How does a nanobody get a grip on a helical surface that is part greasy and part acidic? That is the problem posed by this molecular chaperone from Eubacteriales, where aromatic and aliphatic side chains lie close to glutamates and aspartates.

The target sequence: MEDRVTLQKETMQELLSYSDNLIPALQTLIEELRHNVQEDTPDFLNEVITGINWEIEVYNQCVDLINEKTSYIDKKAMITAVKNLGFSLTSGNQEMVADCLEGDFLPFLNKLALACKMVLE

The starting nanobody: QVQLVESGGGLVQPGGSLRLSCVDSRSRISLRRANWYRQAPGKERELVAALGAYGDTKYADSVKGRFTISRDNAKNTVYLQMRDLKPEDTAVYYCNLIPEGSSEDGPWGQGTQVTVSS

Backbone model:
Amino acid sequence: MEDRVTLQKETMQELLSYSDNLIPALQTLIEELRHNVQEDTPDFLNEVITGINWEIEVYNQCVDLINEKTSYIDKKAMITAVKNLGFSLTSGNQEMVADCLEGDFLPFLNKLALACKMVLE
Amino acid sequence: QVQLVESGGGLVQPGGSLRLSCVDSRSRISLRRANWYRQAPGKERELVAALGAYGDTKYADSVKGRFTISRDNAKNTVYLQMRDLKPEDTAVYYCNLIPEGSSEDGPWGQGTQVTVSS
């Protein structure tokens, strides 16, 4: 039976691999929402949100290990960001959605990836 | 509207190498499952390699250790690096990109011909 820390570190490795894909996708989506909405942009948005939700789950699963190495991720700020994103999605205001993604979640994904790298060193 | 363009095929001697490319003009590759299939004359199309959004890979038994699937998000390109090519690798190679968890069969590119002749 693998111990909890080993499983957490394996999940962090998976997150790092996924973040290499999610971060560029998020940047592309932000640009699309502001300047070049396409017929499949809503589906693309849902794909990105699904990825963000998964990374939040990994953070919650690994928060003890992450907090030993860094305090860069503020859980209360993350909860507020999730609520703000939810509001922006129901508003129909794509600029508001892009602002939430760029202002709150792009930094969160980068900080989480960095924190995971620090843990795995 | 999604256009997948395969390239990099050609005529090669046994033991040779080729790198196939699959370019997606809509910049959707990073979160999609990328697949390479091949179809030889008179045969059914078969999965050769797959690369998921989480980095997981799958290869047909006949190509394990010889073929490598990868992606470059900056170039919107999925690759199939083929080494130690054999006559039985002769086929038209196709790529597709599907959402994770989807069972959809397409969209498909035009394919690129790989011919391995002795």

Numbering is sequential along each chain, with no antibody scheme. Every structure and outcome here is a computed prediction, untested by experiment. Each mutant is made from, and compared with, the best design so far, which we call the template. The starting nanobody is the first template.

Q: Before I order L31F/Y54R, is it predicted to hurt binding?

A: Yes, badly. In the template, L31 of CDR1 nestles among the target's Y18, N21, L22, A25, E47 and V48, while Y54 of CDR2 rests against the target's E14, Y18 and W54. The mutant has no reliable pose. A rigid ring may crowd the first site, but the two mutations cannot be separated.

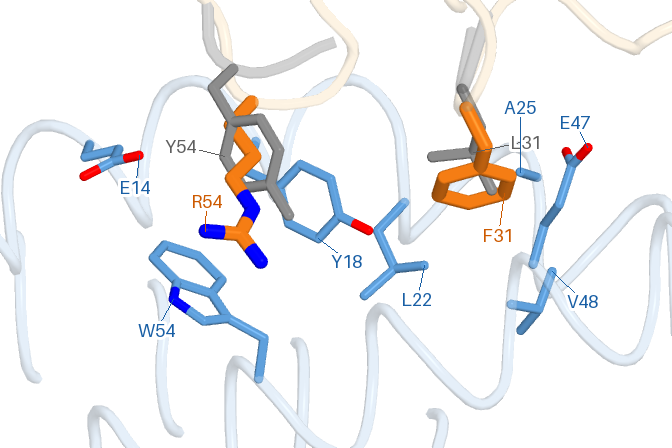
L31F/Y54R near the target's Y18, L22, V48 and W54, with old side chains in gray, new ones in orange and target residues in blue. Dashes in these pictures mark polar contacts in a single prediction; the text counts only contacts that most of the models share.

Q: Is Y54L/S103G expected to harm or help the complex?

A: Harm it. Leucine gives up the ring that lies against the target's Y18 and W54, and glycine may loosen CDR3, where S103 makes no lasting target contact. With the binder's placement uncertain, either could be responsible.

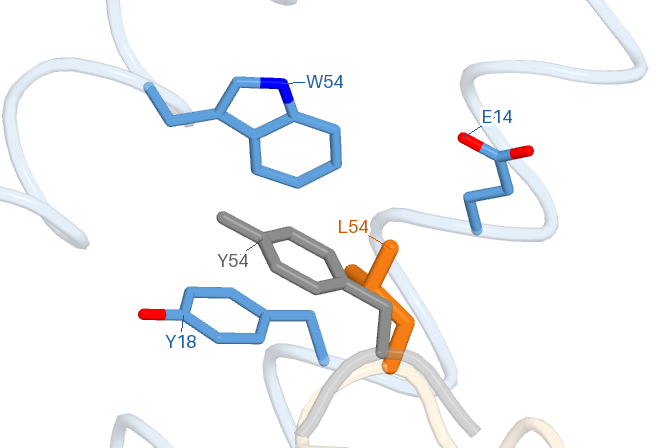
Y54L beside the target's E14, Y18 and W54.

Q: How does R28L/S30R/Y54L fare against the template in the prediction?

A: Far worse, with no dependable pose. In CDR1, R28 forms salt bridges with the target's E32 and D40 and leans on its F44, while S30 hydrogen-bonds to the backbone of the target's N21. Leucine cannot pair with acids, a plausible cost, though the other mutations may contribute.

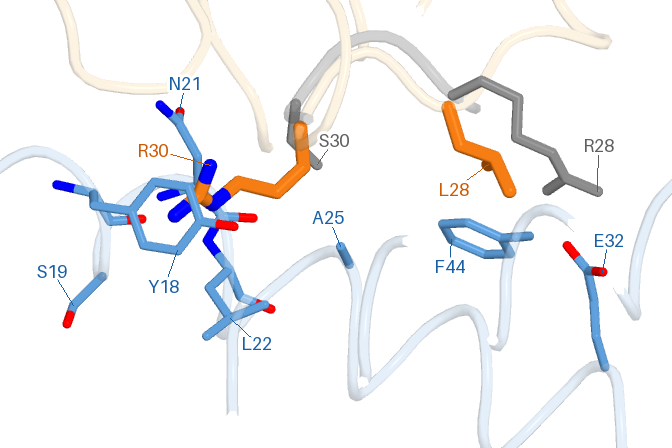
R28L/S30R laid onto the template's pose, near the target's N21, E32 and F44.

Q: Would R32Y/Y54Q weaken predicted binding?

A: No, it is essentially neutral. In CDR1, R32 trades its salt bridge with the target's E47 for a tyrosine that lies against the target's F44 and E47 and hydrogen-bonds to D40 and the F44 backbone. Q54 keeps only the contact with the target's Y18. The binder's A53 loses its packing against Y18, and its N73 loses a hydrogen bond to the target's D20 backbone. Gains and losses seem to cancel, and the template stays.

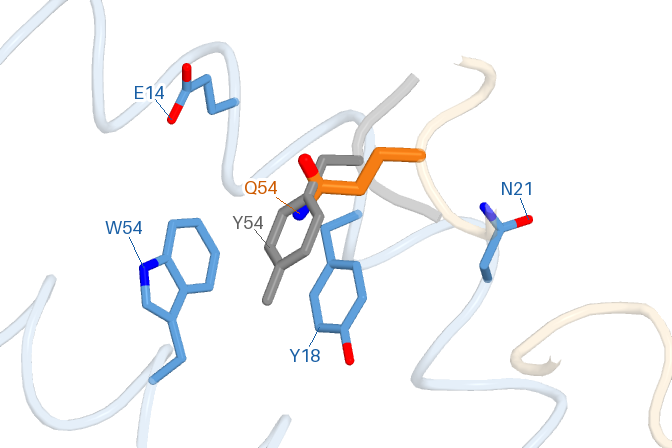
Y54Q with the target's E14, Y18, N21 and W54.

Q: Is R26N/A53Y/Y54M harmful or helpful to the modelled complex?

A: Harmful. R26 in CDR1 hydrogen-bonds to the target's Q38 and pairs with its D40, and asparagine is shorter and uncharged. A53 in CDR2 sits close against the target's Y18, its backbone bonded to the target's N21, so tyrosine may be too large. Methionine also removes the ring at binder position 54. No clear pose emerges to distinguish these effects.

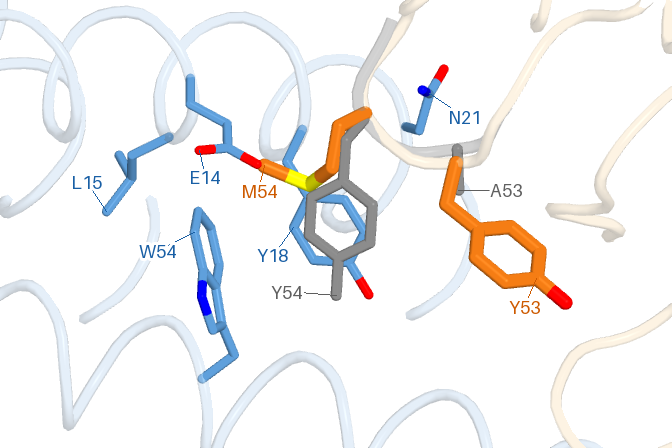
A53Y/Y54M laid onto the template's pose, near the target's Y18, N21 and W54.

Q: How is L31Y predicted to fare?

A: Far worse. This single mutation is enough to leave the binder without a credible pose. The hollow lined by the target's Y18, L22, A25 and V48 probably fits a branched leucine much better than a broad ring. That would also fit the earlier mutant carrying L31F.

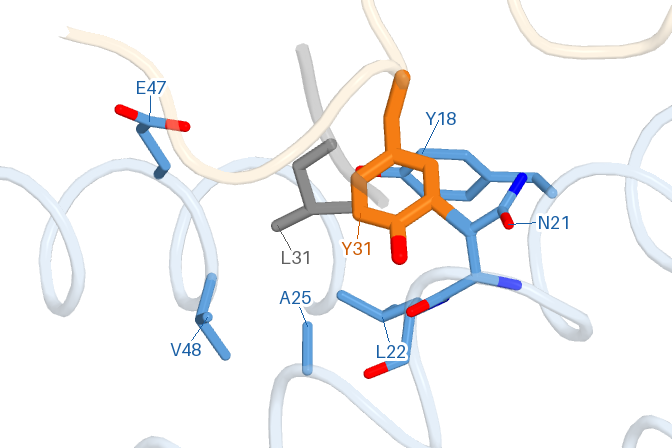
L31Y among the target's Y18, N21, L22, A25, E47 and V48.

Q: If I order R28F/R32H/Y54F, should I expect binding to suffer?

A: Yes, the predicted loss is large, and the pose is unresolved. Phenylalanine and a mostly neutral histidine replace the arginines that pair with the target's E32, D40 and E47. That loss of charge looks more disruptive than removing the hydroxyl from the binder's Y54, although neither is tested alone.

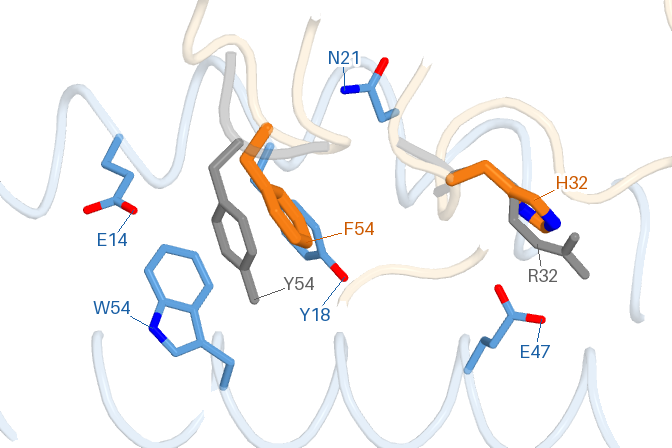
R32H/Y54F laid onto the template's pose, near the target's Y18, E47 and W54.

Q: Does the model find A34L harmful or helpful?

A: Helpful. Neither alanine nor leucine makes steady target contact from this CDR1 position, but the binder's framework residue R71 now settles against the target's N21. Leucine may brace the loop from within, though the contacts do not establish why it helps. A34L joins the template.

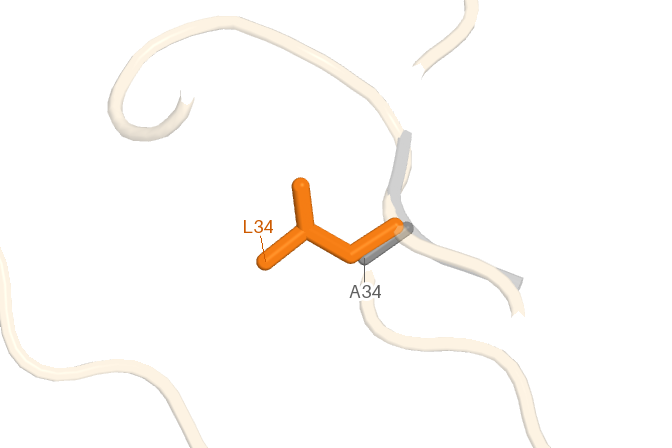
A34L, with no target residue close enough to be drawn.

Q: How does R28F/R32H/Y54E compare with the template in the model?

A: It fares far worse and finds no convincing pose. The arginines facing the target's acids are again gone, and the new glutamate could be repelled by the target's E14. The large drop with either F54 or E54 in the binder casts suspicion on the shared R28F/R32H.

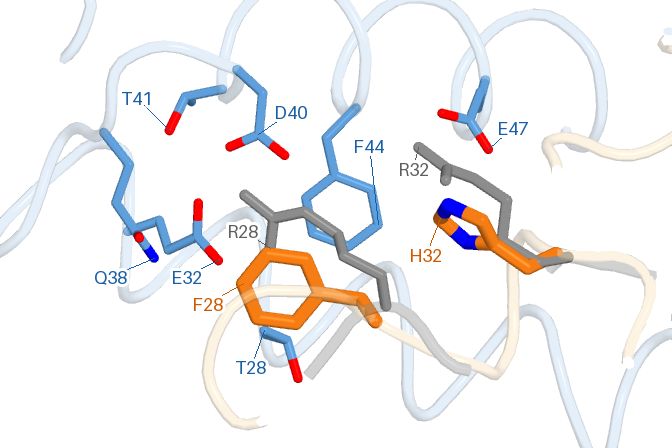
R28F/R32H laid onto the template's pose, near the target's E32, D40, F44 and E47.

Q: Before L31M goes on the order sheet, does it hurt predicted binding?

A: Yes, binding is expected to suffer. Methionine still reaches the target's Y18, L22 and A25, but loses leucine's contacts with N21, E47 and V48. Being greasy is apparently not enough here: an unbranched chain seems to fill the hollow less completely.

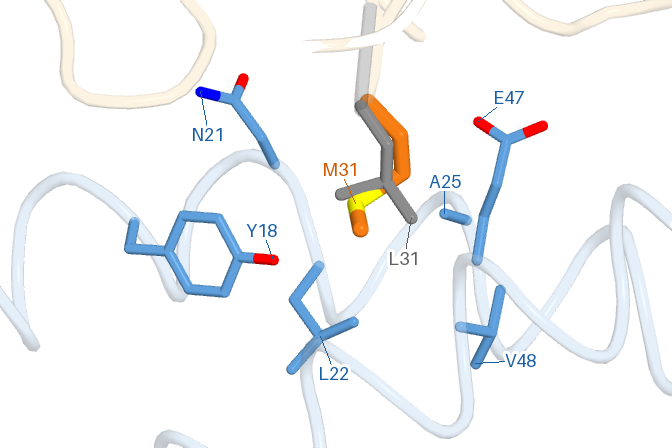
L31M among the target's Y18, N21, L22, A25, E47 and V48.

Q: Is S27E/R28S/A53G predicted to harm or help?

A: Harm, by a wide margin, and no pose can be trusted. S27 in CDR1 only grazes the target's T28 and F44. The mutant puts an acid there and removes the neighbouring arginine, probably a poor match for the target's E32 and D40. Glycine also takes away the methyl that meets the target's Y18.

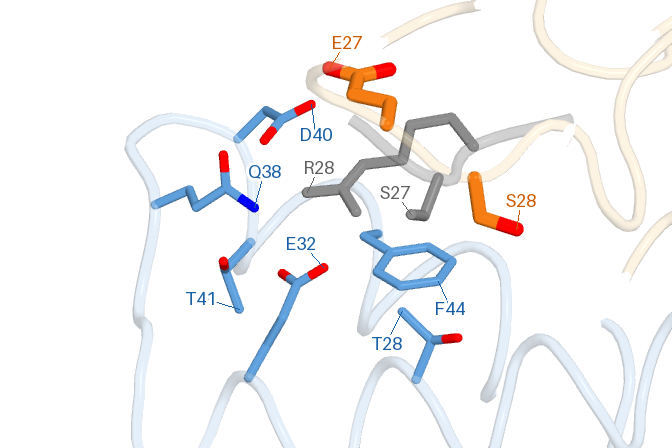
S27E/R28S laid onto the template's pose, near the target's T28, E32, D40 and F44.

Q: How does R32K/Y54K fare in the prediction?

A: It fares better. K32 keeps the salt bridge to the target's E47 and also packs against it. K54 lies along the target's Y18 and W54, no longer touching E14, so a long aliphatic stem can apparently stand in for a ring. The binder's R26 switches from the target's D40 to E39, while its S30 and R71 ease away from the target's N21. Neither lysine can be credited alone, and both enter the template.

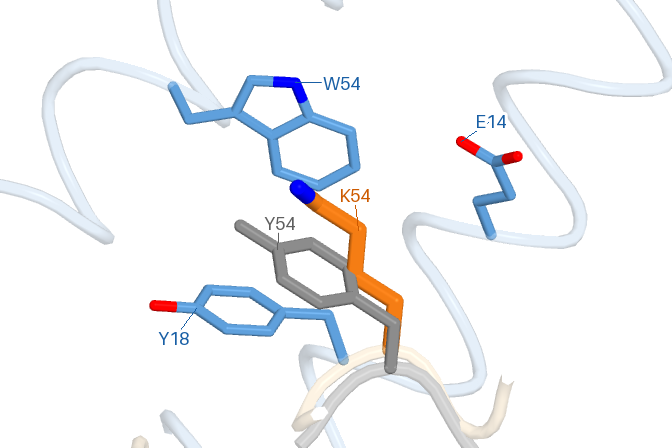
Y54K beside the target's E14, Y18 and W54.

Q: Would R28K/S30Y/K32R cost us any predicted binding?

A: No, it actually helps. K28 preserves the salt bridges to the target's E32 and D40 and the contact with F44, and adds a hydrogen bond to Q38. Where S30 only brushes the surface, Y30 spreads across the target's P24, A25, T28 and F44 and hydrogen-bonds to T28. The restored R32 still pairs with the target's E47. The tyrosine is the most visible gain, though all three mutations arrive together and all are carried forward.

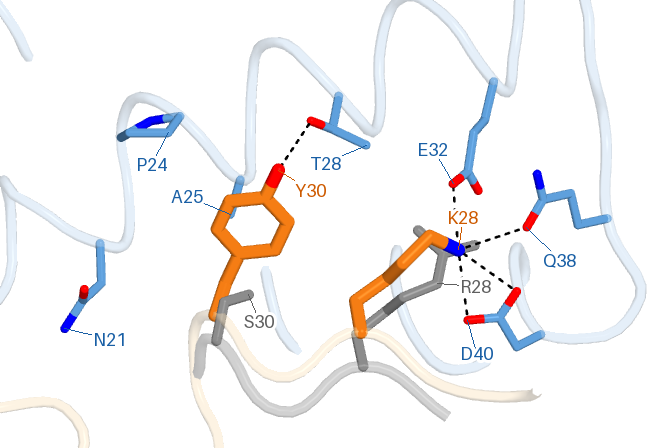
R28K/S30Y with the target's P24, A25, T28, E32, Q38 and D40.

Q: Is S27Q/R32N/A53G harmful or helpful to the computed complex?

A: Very harmful. N32 hardly reaches the target's E47, so the salt bridge is gone. G53 keeps the backbone hydrogen bond to the target's N21 but loses the packing against Y18. Q27 only skims the target's D40 and E47. A new backbone hydrogen bond from the binder's K28 to the target's D40 evidently cannot make up for these losses.

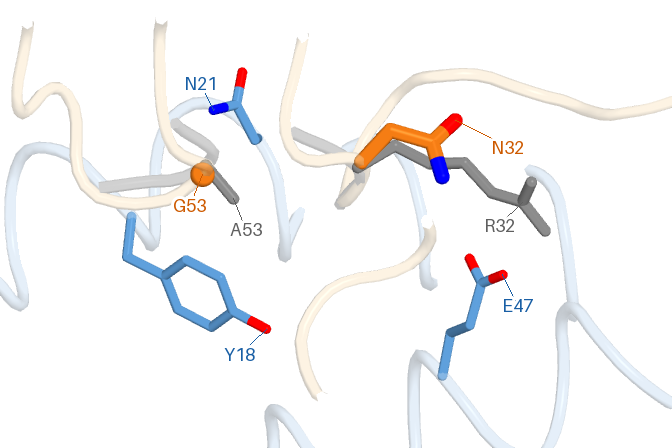
R32N/A53G with the target's Y18, N21 and E47.

Q: Briefly, how is A53I expected to fare against the template?

A: Worse. Isoleucine keeps both the contact with the target's Y18 and the backbone bond to its N21, and the binder's K54 even gains packing and a salt bridge with the target's E14. The contacts do not explain the drop, though a bulky, beta-branched residue may strain CDR2.

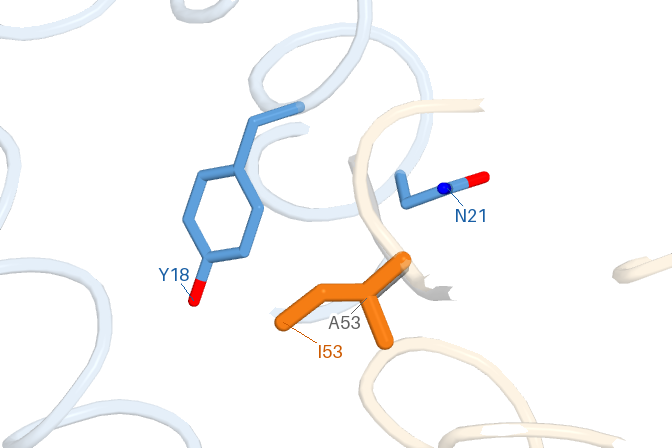
A53I beside the target's Y18 and N21.

Q: Before I order S27N/Y30F, does the model say binding suffers?

A: Yes, severely, and the pose becomes uncertain. Phenylalanine lacks the hydroxyl with which Y30 can hydrogen-bond to the target's T28, while S27 has only a glancing contact with the target's D40. The hydroxyl is the tempting explanation, but asparagine could also disturb the loop.

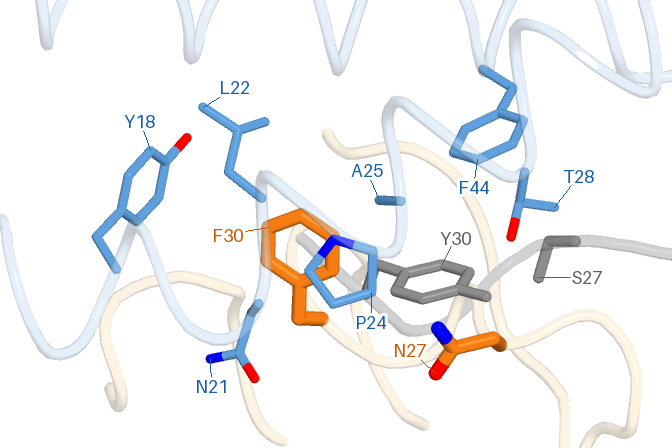
S27N/Y30F near the target's P24, A25, T28 and F44.

Q: Is S27R harmful or helpful in the prediction?

A: Neither; it is roughly neutral. Despite its charge, arginine only brushes the target's D40, as serine does. The binder's K28 gains a backbone hydrogen bond to D40, and its R32 packs against the target's E47, without a clear benefit. The template keeps serine.

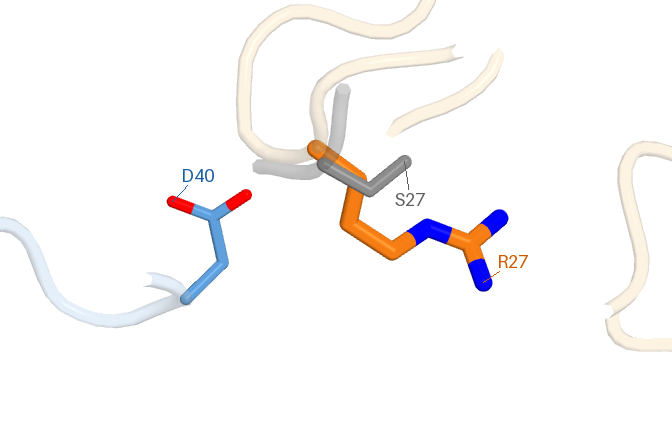
S27R near the target's D40.

Q: How does Y30S fare against the template in the model?

A: It fares worse. Serine just grazes the target's N21 and A25, giving up tyrosine's packing against P24, A25, T28 and F44 and its hydrogen bond to T28. This lone reversion shows that the tyrosine contributes in its own right, presumably by covering a patch that serine cannot span.

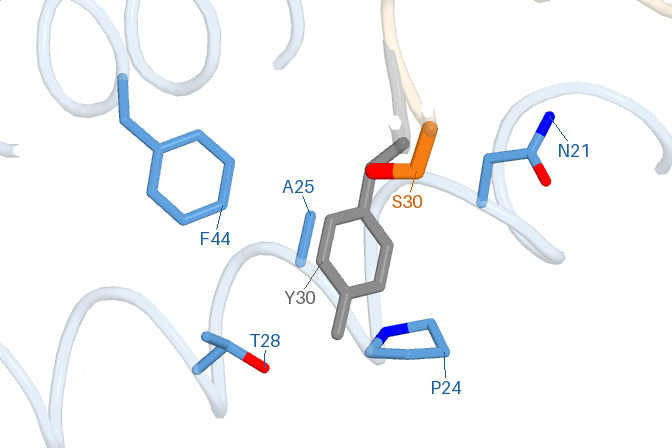
Y30S with the target's N21, P24, A25, T28 and F44.

Q: Would ordering S27L mean weaker predicted binding?

A: No, it is essentially neutral, and the template stands. Leucine makes the same faint contact with the target's D40, and the binder's K28 and R32 gain the same contacts as with S27R. Since charged and greasy side chains behave alike, this position probably points mostly toward solvent.

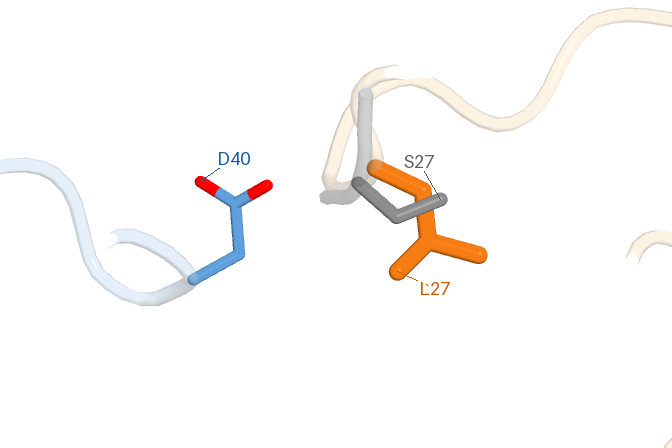
S27L near the target's D40.

The best design overall carries R28K/S30Y/A34L/Y54K. It is predicted to be far better than the starting nanobody, and its interface is modelled with confidence.

The final sequence: QVQLVESGGGLVQPGGSLRLSCVDSRSKIYLRRLNWYRQAPGKERELVAALGAKGDTKYADSVKGRFTISRDNAKNTVYLQMRDLKPEDTAVYYCNLIPEGSSEDGPWGQGTQVTVSS

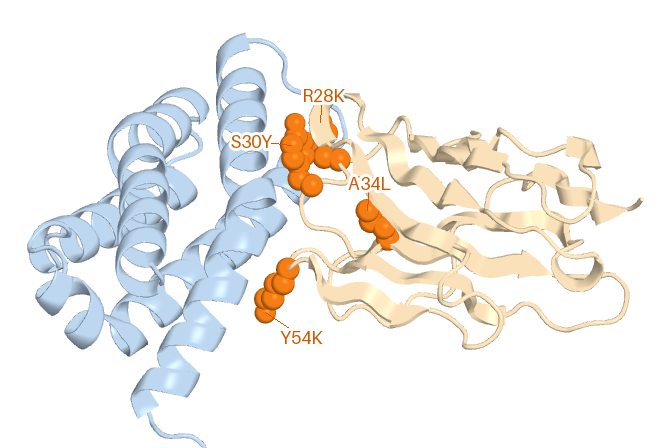
The whole final complex, with the target in pale blue, the binder in pale orange and side chains that differ from the start as orange spheres.

So what does this target want? The predictions favor a closely fitted hydrophobic core in CDR1: leucine at binder position 31, in the hollow around the target's Y18, L22, A25 and V48, and tyrosine at binder position 30, covering the target's P24 and F44 and bonding to its T28. Around that core they favor long, positive side chains, with the binder's R26 meeting the target's E39, K28 meeting E32 and D40, and R32 meeting E47. Lysine also serves at binder position 32, and tyrosine is tolerated there alongside Y54Q.

In CDR2, the predictions favor alanine at 53, against the target's Y18, and lysine at 54, along the target's Y18 and W54, although several residues appear workable at 54. The binder's R71 and N73 meet the target's N21, and its L34 seems to help indirectly. Binder position 27 accepts arginine or leucine but gains nothing from them.

The changes to avoid, on these predictions, are rings or methionine at binder position 31, shrinking Y30 to serine and enlarging A53. Every mutant that removes the positive charge at binder position 28 also fares far worse, though always in company with other mutations.